# Designing a minibinder against a DUF3127 domain protein

The target is a DUF3127 domain-containing protein from a Flavobacteriales bacterium.

Target sequence: MEISGKITKIFDLKAFDSGFQLREFVVTTNEQYPQPLSMRFVNERCNILESFSEGDDVTAYCDIRGREYNGRYFVNLQAWKMEKLSQEQPTDDLLADEIPPQSNDVLLEESQEEDDLPF

Starting minibinder: NPDSLTKEEVREMYEEALAEVEEKKKKVEKIKGVDVEKLKRDADDLLDYAYDAMEEGLENGEDLEEVLHDFIQLFMIIIDLVEEALAAAEEGD

Predicted structure:
């Protein structure tokens, strides 16, 4: 799943005795009603954040994870890639079509949105 | 909400999440090409951290919704680690 916005917070790296690493950050969407979305990198992917700063405009690539325990629902955004937005991004520009002609629901095209691993 | 979370419910959900993690760790033990010992150390380290955070929050009278949310987030990270390892083993098969 791709989420574009501005990095509004980068938290401190949390390192564990085993060598496991975790780093949380927030991307706030650029919509009419901005949404602050908490995300995280783990292990060597935490290094990705070293190239970014709060205030950067980015596209974050995340898996959406969900769990239910005793009637309560929880969601995580597990990041695995991030890119800076720039004017020189060679992308396909803003297509005049509405947002990525995903007529419906991004689920299938984002390959296994219920799949725990984007990998 | 009048259905306030109780300490007993928090511990119960901890046990449910722990049982799920332990079952998924067993799946990893059945695959080759994965550094199972490293994965188990990472998972156990996160589990210890989650347990300590839960107990500290309960003892200090922290907001139970926040206590629950925080350790469940850690459990979900552990599950992702295990599932990533399973996927990597399939790829290297």
């Amino acid at each position: 799943m791709e989420i574009s916005g501005k990095i509004t917070k980068i938290f401190d790296l949390k390192a564990f005795d085993s060598g496991f690493q975790l780093r949380e950050f927030v991307v706030t969407t650029n919509e009419q009603y901005p949404q602050p979305l908490s995300m995280r990198f783990v292990n060597e992917r935490c290094n990705i954040l070293e190239s970014f700063s709060e205030g950067d405009d980015v596209t974050a690539y995340c898996d959406i994870r969900g769990r239910e325990y005793n009637g309560r629902y929880f969601v995580n955004l597990q990041a695995w890639k991030m890119e800076k937005l720039s004017q020189e991004q060679p992308t396909d520009d803003l297509l005049a079509d509405e947002i990525p002609p995903q007529s419906n629901d991004v689920l299938l095209e984002e390959s296994q949105e219920e799949d725990d691993l984007p990998f | 909400n009048p259905d306030s979370l109780t300490k007993e419910e928090v511990r119960e959900m901890y046990e449910e999440a722990l049982a799920e993690v332990e079952e998924k760790k067993k799946k990893v033990e059945k695959i080759k090409g994965v550094d199972v010992e490293k994965l188990k150390r990472d998972a156990d380290d996160l589990l210890d951290y989650a347990y300590d955070a839960m107990e500290e929050g309960l003892e200090n009278g922290e907001d139970l919704e926040e206590v629950l949310h925080d350790f469940i987030q850690l459990f979900m990270i552990i599950i992702d680690l295990v599932e990533e390892a399973l996927a990597a083993a399939e790829e290297g098969d």

All structures and outcomes here come from computational prediction, and none has been tested experimentally.

## Trial 1

Glu12Asp/Ala17Val/Leu81Lys leaves predicted binding about level with the incumbent, the best design so far and at present the starting one. In the binder's first helix, Glu12 only grazes the target, and Val17 rests on target Tyr69 as alanine does. In the third helix, Lys81 takes over leucine's contact with target Phe20, plausibly through its hydrocarbon stem. The changes are not kept.

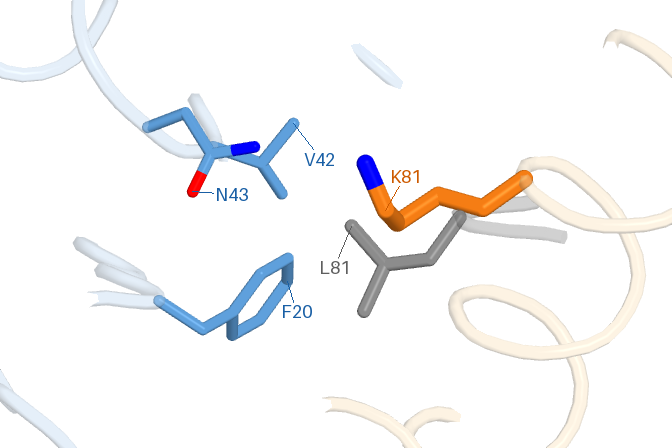
Leu81Lys near target Phe20, Val42 and Asn43, with the old side chain gray, the new one orange and target residues blue. Throughout, dashed lines are the polar contacts of just the one model drawn; a bond that most other predictions lack is treated as absent in the text.

## Trial 2

Ile72Leu/Glu83Gln, both in the third helix, is disfavored by the calculation. Leu72 still lies against target Tyr69 and Phe74, but neutral Gln83 gives up the salt bridge to target Arg67. Binder Gln73 also loses hydrogen bonds to target Arg40 and the Val75 backbone. The missing charge pair is a likely cause, although leucine's different shape may contribute.

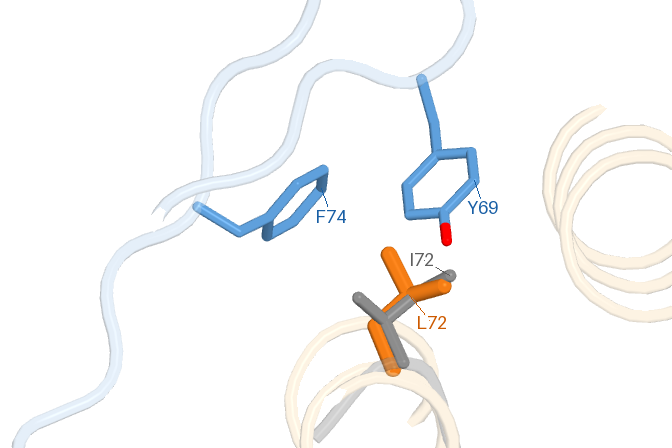
Ile72Leu beside target Tyr69 and Phe74.

## Trial 3

Ile72Thr/Glu83Arg is predicted to bind worse. The smaller threonine keeps target Phe74 and touches target Arg67, but leaves target Tyr69, as does binder Ala17. Arg83 trades a salt bridge for a positive charge near target Arg65. Thinner packing and charge repulsion could each account for the result.

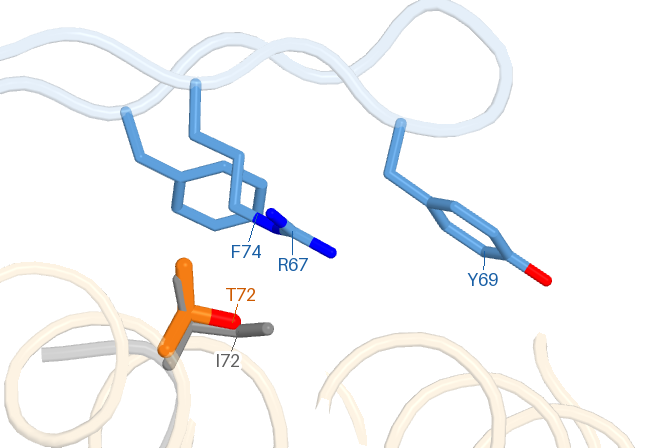
Ile72Thr with target Arg67, Tyr69 and Phe74.

## Trial 4

Glu83Ala/Glu84Thr gives a predicted loss. Alanine cannot form the bridge to target Arg67, while neither residue at binder position 84 makes a lasting contact. This points toward Glu83, although removing two acids may also weaken the general attraction to the target's arginines.

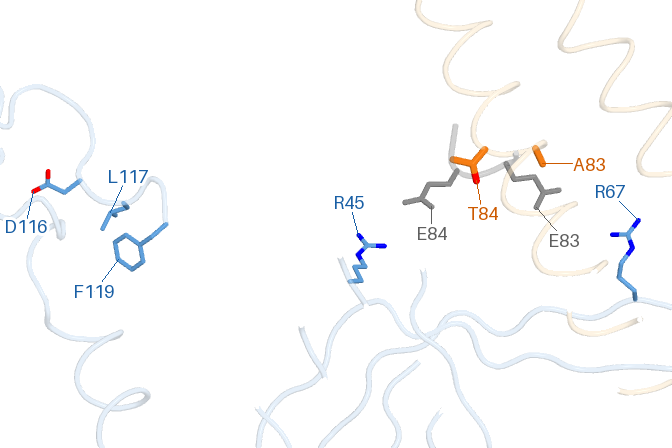
Glu83Ala/Glu84Thr, with target residues including Arg45 and Arg67.

## Trial 5

Glu16Lys/Ala87Leu makes little difference to the prediction and is set aside. In the first helix, Lys16 preserves glutamate's packing on target Tyr69 and adds a hydrogen bond to target Asn70. A long side chain of either charge seems acceptable here. Binder position 87 stays clear of the target.

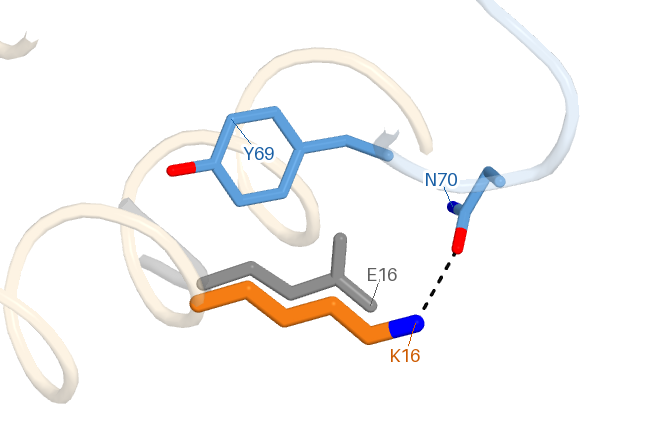
Glu16Lys beside target Tyr69 and Asn70.

## Trial 6

Asp45Trp/Glu65Asp/Ile77His is a far poorer predicted binder. No reliable complex emerges, so only the old contacts offer clues. Asp45, in the second helix, hydrogen-bonds to the target's Asp17–Ser18 loop, where tryptophan may be too bulky. Glu65 pairs with target Arg72, and Ile77 nestles against target Phe20, Leu22 and Arg40. With all three sites disturbed, the blame cannot be assigned.

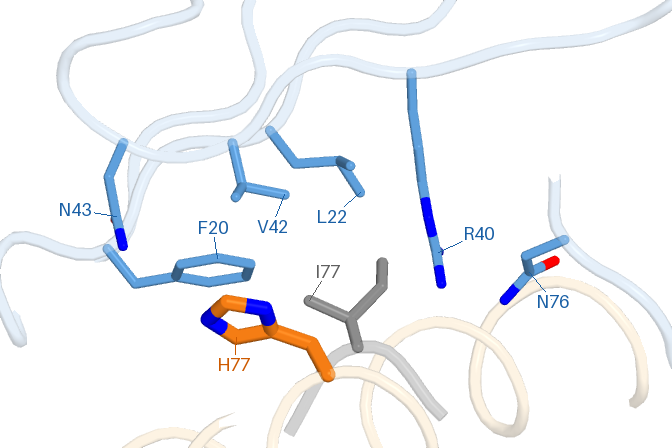
Ile77His amid target residues including Phe20, Leu22 and Arg40.

## Trial 7

The calculation disfavors Met76Gln/Leu81Met/Glu83Arg. Met76, in the third helix, spans two target strand segments, Arg65 to Arg67 and Phe74 to Asn76. Polar glutamine hydrogen-bonds to target Arg67 but abandons the second segment. Arg83 confronts target Arg65 and Arg67 with like charge, while Met81 retains target Phe20. Positions 76 and 83 are the likelier culprits.

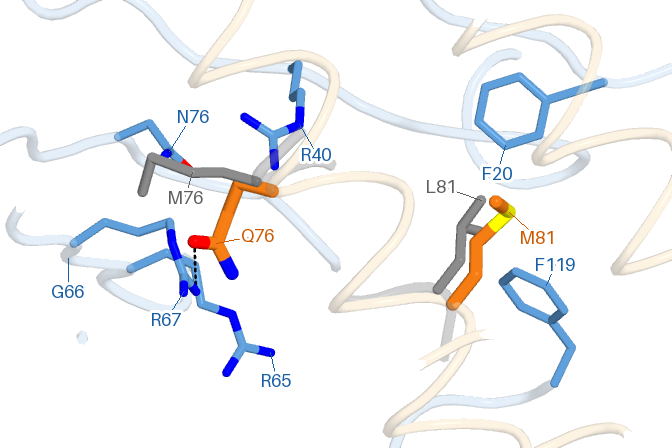
Met76Gln/Leu81Met, with target residues including Phe20, Arg65, Arg67 and Asn76.

## Trial 8

Asp42His/Asp80Asn is favored by the calculation and becomes the incumbent. In the second helix, His42 exchanges a hydrogen bond to target Ser18 for packing on both Ser18 and Phe20, a setting that may suit a ring. In the third, Asn80 drops the salt bridge to target Arg65 and hydrogen-bonds to target Gln78. Binder Glu83 now pairs with both target Arg65 and Arg67, perhaps compensating. Either change could be responsible for the gain.

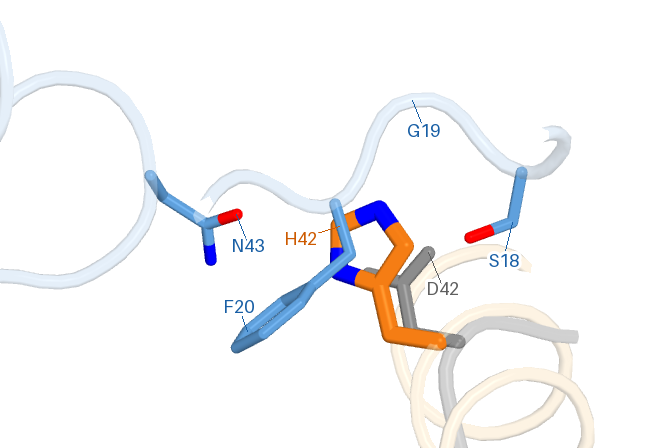
Asp42His near target Ser18, Gly19, Phe20 and Asn43.

## Trial 9

Lys38Arg/Ile72Pro/Glu83Lys brings a large predicted loss, with no dependable binding arrangement. Lys38 has no persistent target contact in the incumbent, so suspicion falls on the other changes. Proline probably distorts the third helix where it meets target Tyr69 and Phe74, and Lys83 reverses the charge that holds two target arginines.

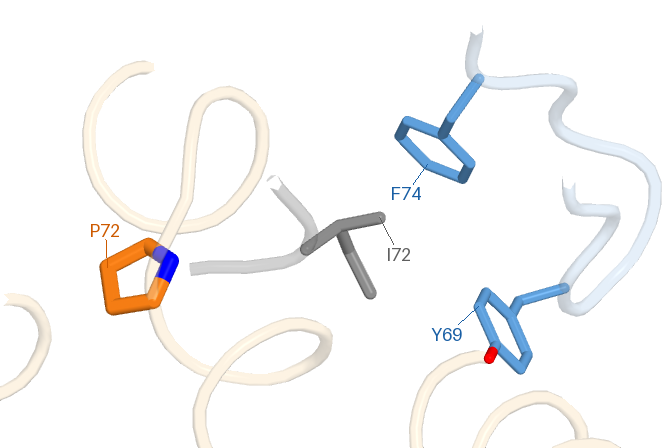
Ile72Pro laid onto the incumbent's pose, beside target Tyr69 and Phe74.

## Trial 10

Ile77Ala/Leu81Met is predicted to bind about as well as the incumbent, which stays. Alanine gives up target Leu22 and Arg40 and only brushes Phe20, which Met81 still covers. Binder Glu84 gains a salt bridge to target Arg65. Either such adjustments offset the lost packing, or Ile77 contributes less than its contacts suggest.

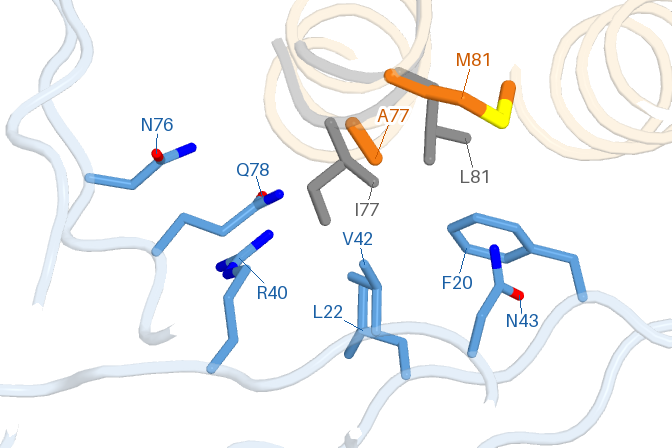
Ile77Ala/Leu81Met, with target residues including Phe20, Leu22 and Arg40.

## Trial 11

Glu20Lys/Arg41Gln/Leu74Phe is a poorer predicted binder. Glu20, in the first helix, forms a salt bridge with target Arg67 and a hydrogen bond with target Tyr69. Lysine loses both, instead bonding to the target Glu68 backbone and leaning on Tyr69. Binder position 41 remains peripheral, and binder Phe74 reaches target Leu22 as Ile77 loses it. The charge reversal is the most plausible explanation, though it is not isolated.

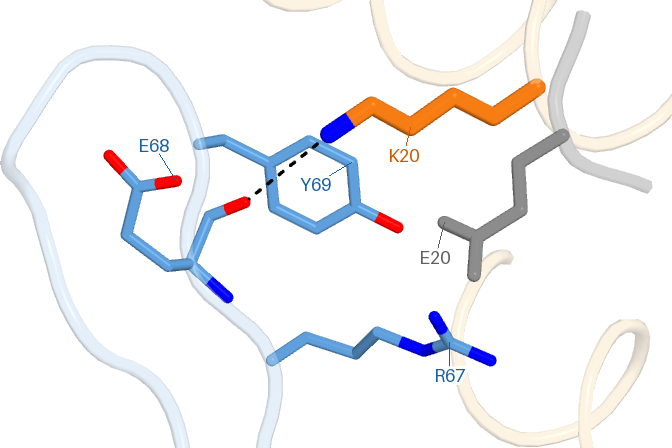
Glu20Lys with target Arg67, Glu68 and Tyr69.

## Trial 12

Ile77Ala/Ile79Val is neither favored nor disfavored by the calculation, and the incumbent stands. Ala77 again sheds most of isoleucine's packing, while Val79 still rests on target Arg67. A second level result strengthens the inference that binder position 77 does not need a large side chain.

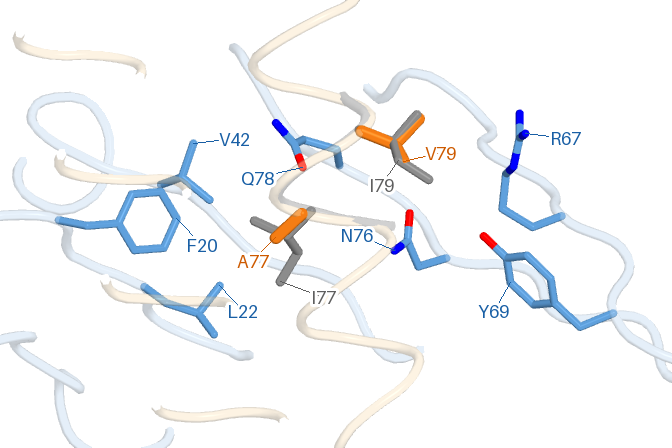
Ile77Ala/Ile79Val, with target residues including Phe20, Leu22 and Arg67.

## Trial 13

Ile79Phe/Glu83Arg is predicted to bind far worse and yields no trustworthy complex. Both binder positions face target Arg67 in the incumbent. Earlier Arg83 variants still docked, so a phenyl ring may crowd a site that accepts isoleucine or valine. Alternatively, reversing Glu83 may cost more now that it also holds target Arg65.

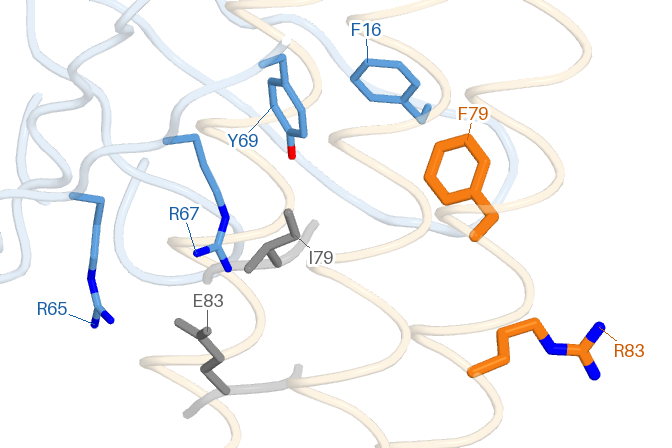
Ile79Phe/Glu83Arg laid onto the incumbent's pose, with target Phe16, Arg65, Arg67 and Tyr69.

## Trial 14

Met13Ile/Glu20Asp/Leu46Ile delivers a predicted gain, and all three changes pass into the new incumbent. In the first helix, Ile13 keeps target Tyr69 and Asn70 but releases target Arg72. Asp20 preserves the salt bridge to target Arg67 and the hydrogen bond to Tyr69, and now also packs against that ring. Binder Glu16 gains a hydrogen bond to the target Asn70 backbone. In the second helix, Ile46 keeps target Phe20 but leaves Phe16. Shorter side chains may seat the first helix more snugly, but the contacts do not single out a cause.

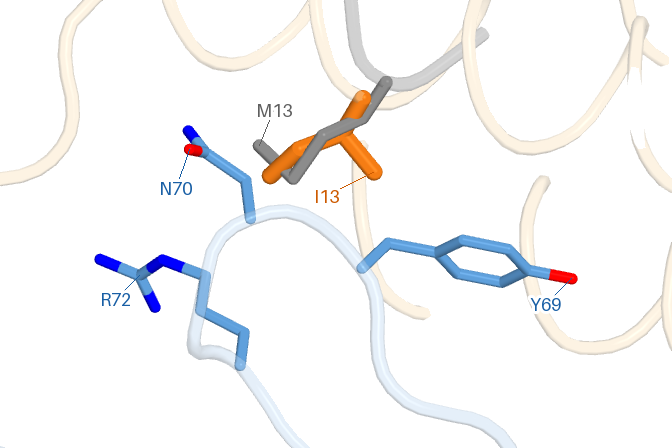
Met13Ile beside target Tyr69, Asn70 and Arg72.

## Trial 15

Ile13Val/Glu16Asn/Ile72Ser is disfavored by the calculation. Val13 touches target Asn70 and Phe74, Asn16 hydrogen-bonds to Asn70, and Ser72 retains only Phe74. All three smaller residues lose contact with target Tyr69, suggesting that this ring needs to be well enclosed.

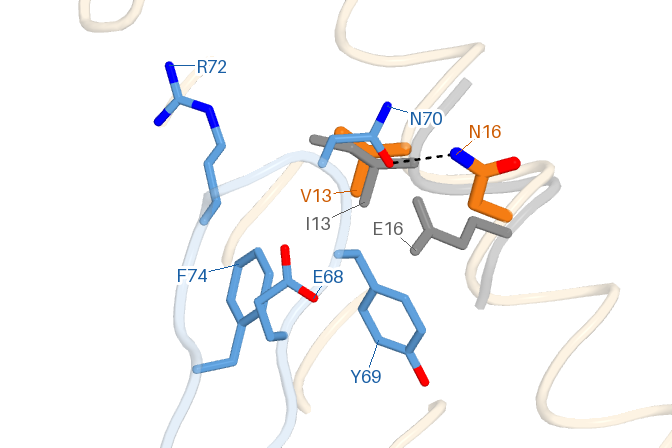
Ile13Val/Glu16Asn, with target residues including Tyr69, Asn70 and Phe74.

## Trial 16

Ile77Phe/Glu83Asp/Glu84Tyr results in a predicted loss. Phe77 extends to target Val42, Asn76 and Gln78 but leaves Phe20. The shorter Asp83 holds target Arg65 and no longer pairs with Arg67. Tyr84 surrenders the incumbent's salt bridge to target Arg45 for contacts with target Asp63, Arg65 and Gln78. The added aromatic surface apparently fails to repay the lost charge pairs, or itself fits poorly.

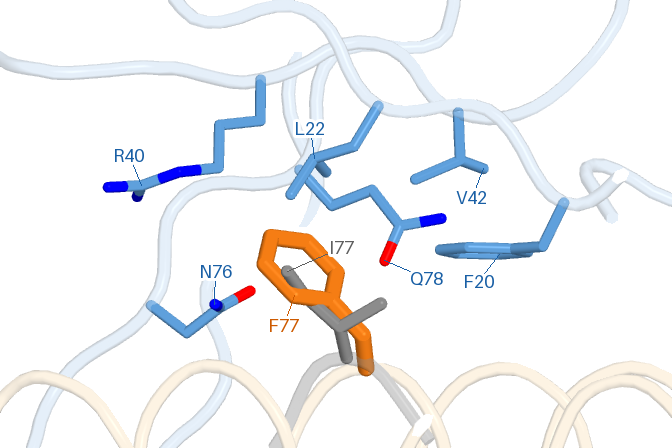
Ile77Phe among target Phe20, Leu22, Arg40, Val42, Asn76 and Gln78.

## Trial 17

With Ala17Gly/Asp45Ser, predicted binding is essentially unchanged, and neither change is adopted. Gly17 scarcely reaches target Tyr69. Ser45 loses target Phe16 but maintains the hydrogen bonds to the backbone of target Asp17 and Ser18. That loop seems to need a small polar partner more than a charged one.

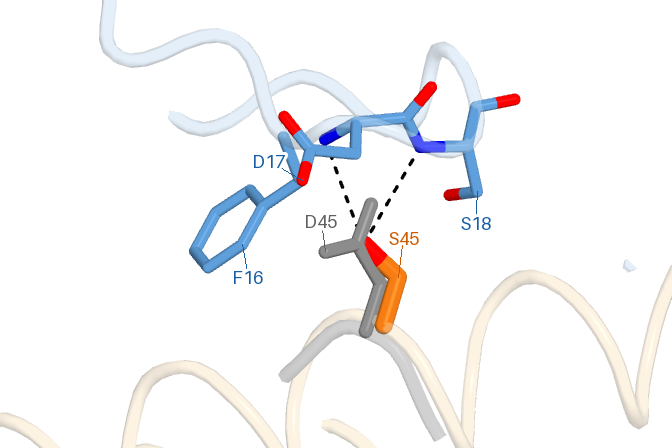
Asp45Ser beside target Phe16, Asp17 and Ser18.

## What the target wants from a binder

The best design comes from trial 14 and carries Met13Ile/Glu20Asp/Asp42His/Leu46Ile/Asp80Asn. It is predicted to bind far better than the starting design, with a confidently modelled interface.

Final minibinder: NPDSLTKEEVREIYEEALADVEEKKKKVEKIKGVDVEKLKRHADDILDYAYDAMEEGLENGEDLEEVLHDFIQLFMIIINLVEEALAAAEEGD

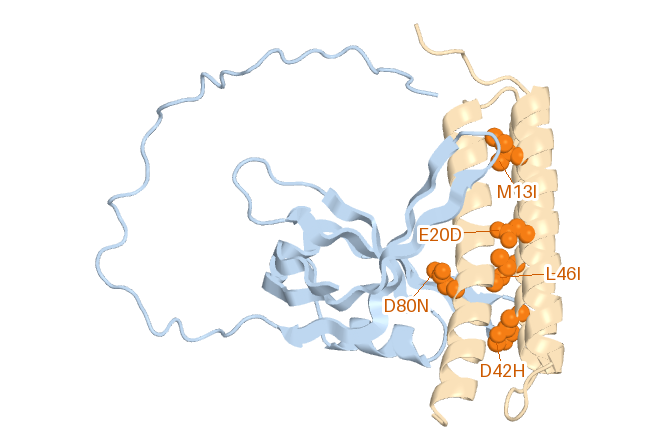
The final complex, with the target pale blue, the binder pale orange and side chains that differ from the start as orange spheres.

Because every trial combines changes, the preferences at individual positions are inferences. The most consistent is that the predictions favor acids around target Arg67: a carboxylate at binder position 20, with aspartate in the best design, and glutamate at 83, long enough to engage both Arg67 and target Arg65. Every variant that replaces Glu83 fares worse.

The predictions also favor nonpolar packing around target Tyr69, Phe74 and the adjoining strands, supplied by binder Ile13, Ile72 and Met76, with isoleucine or valine at 79. Near target Ser18 and Phe20, the favored arrangement has binder His42, Ile46 and a small hydrogen-bonding residue at 45. Binder Asn80 provides a neutral partner for target Gln78. Binder positions 17 and 81 are permissive, and 77 accepts alanine.

The changes to avoid, according to the calculation, are positive charge at binder positions 20 and 83, polar replacements at 72 and 76, proline within the third helix, and probably bulky rings at 45, 77 and 79.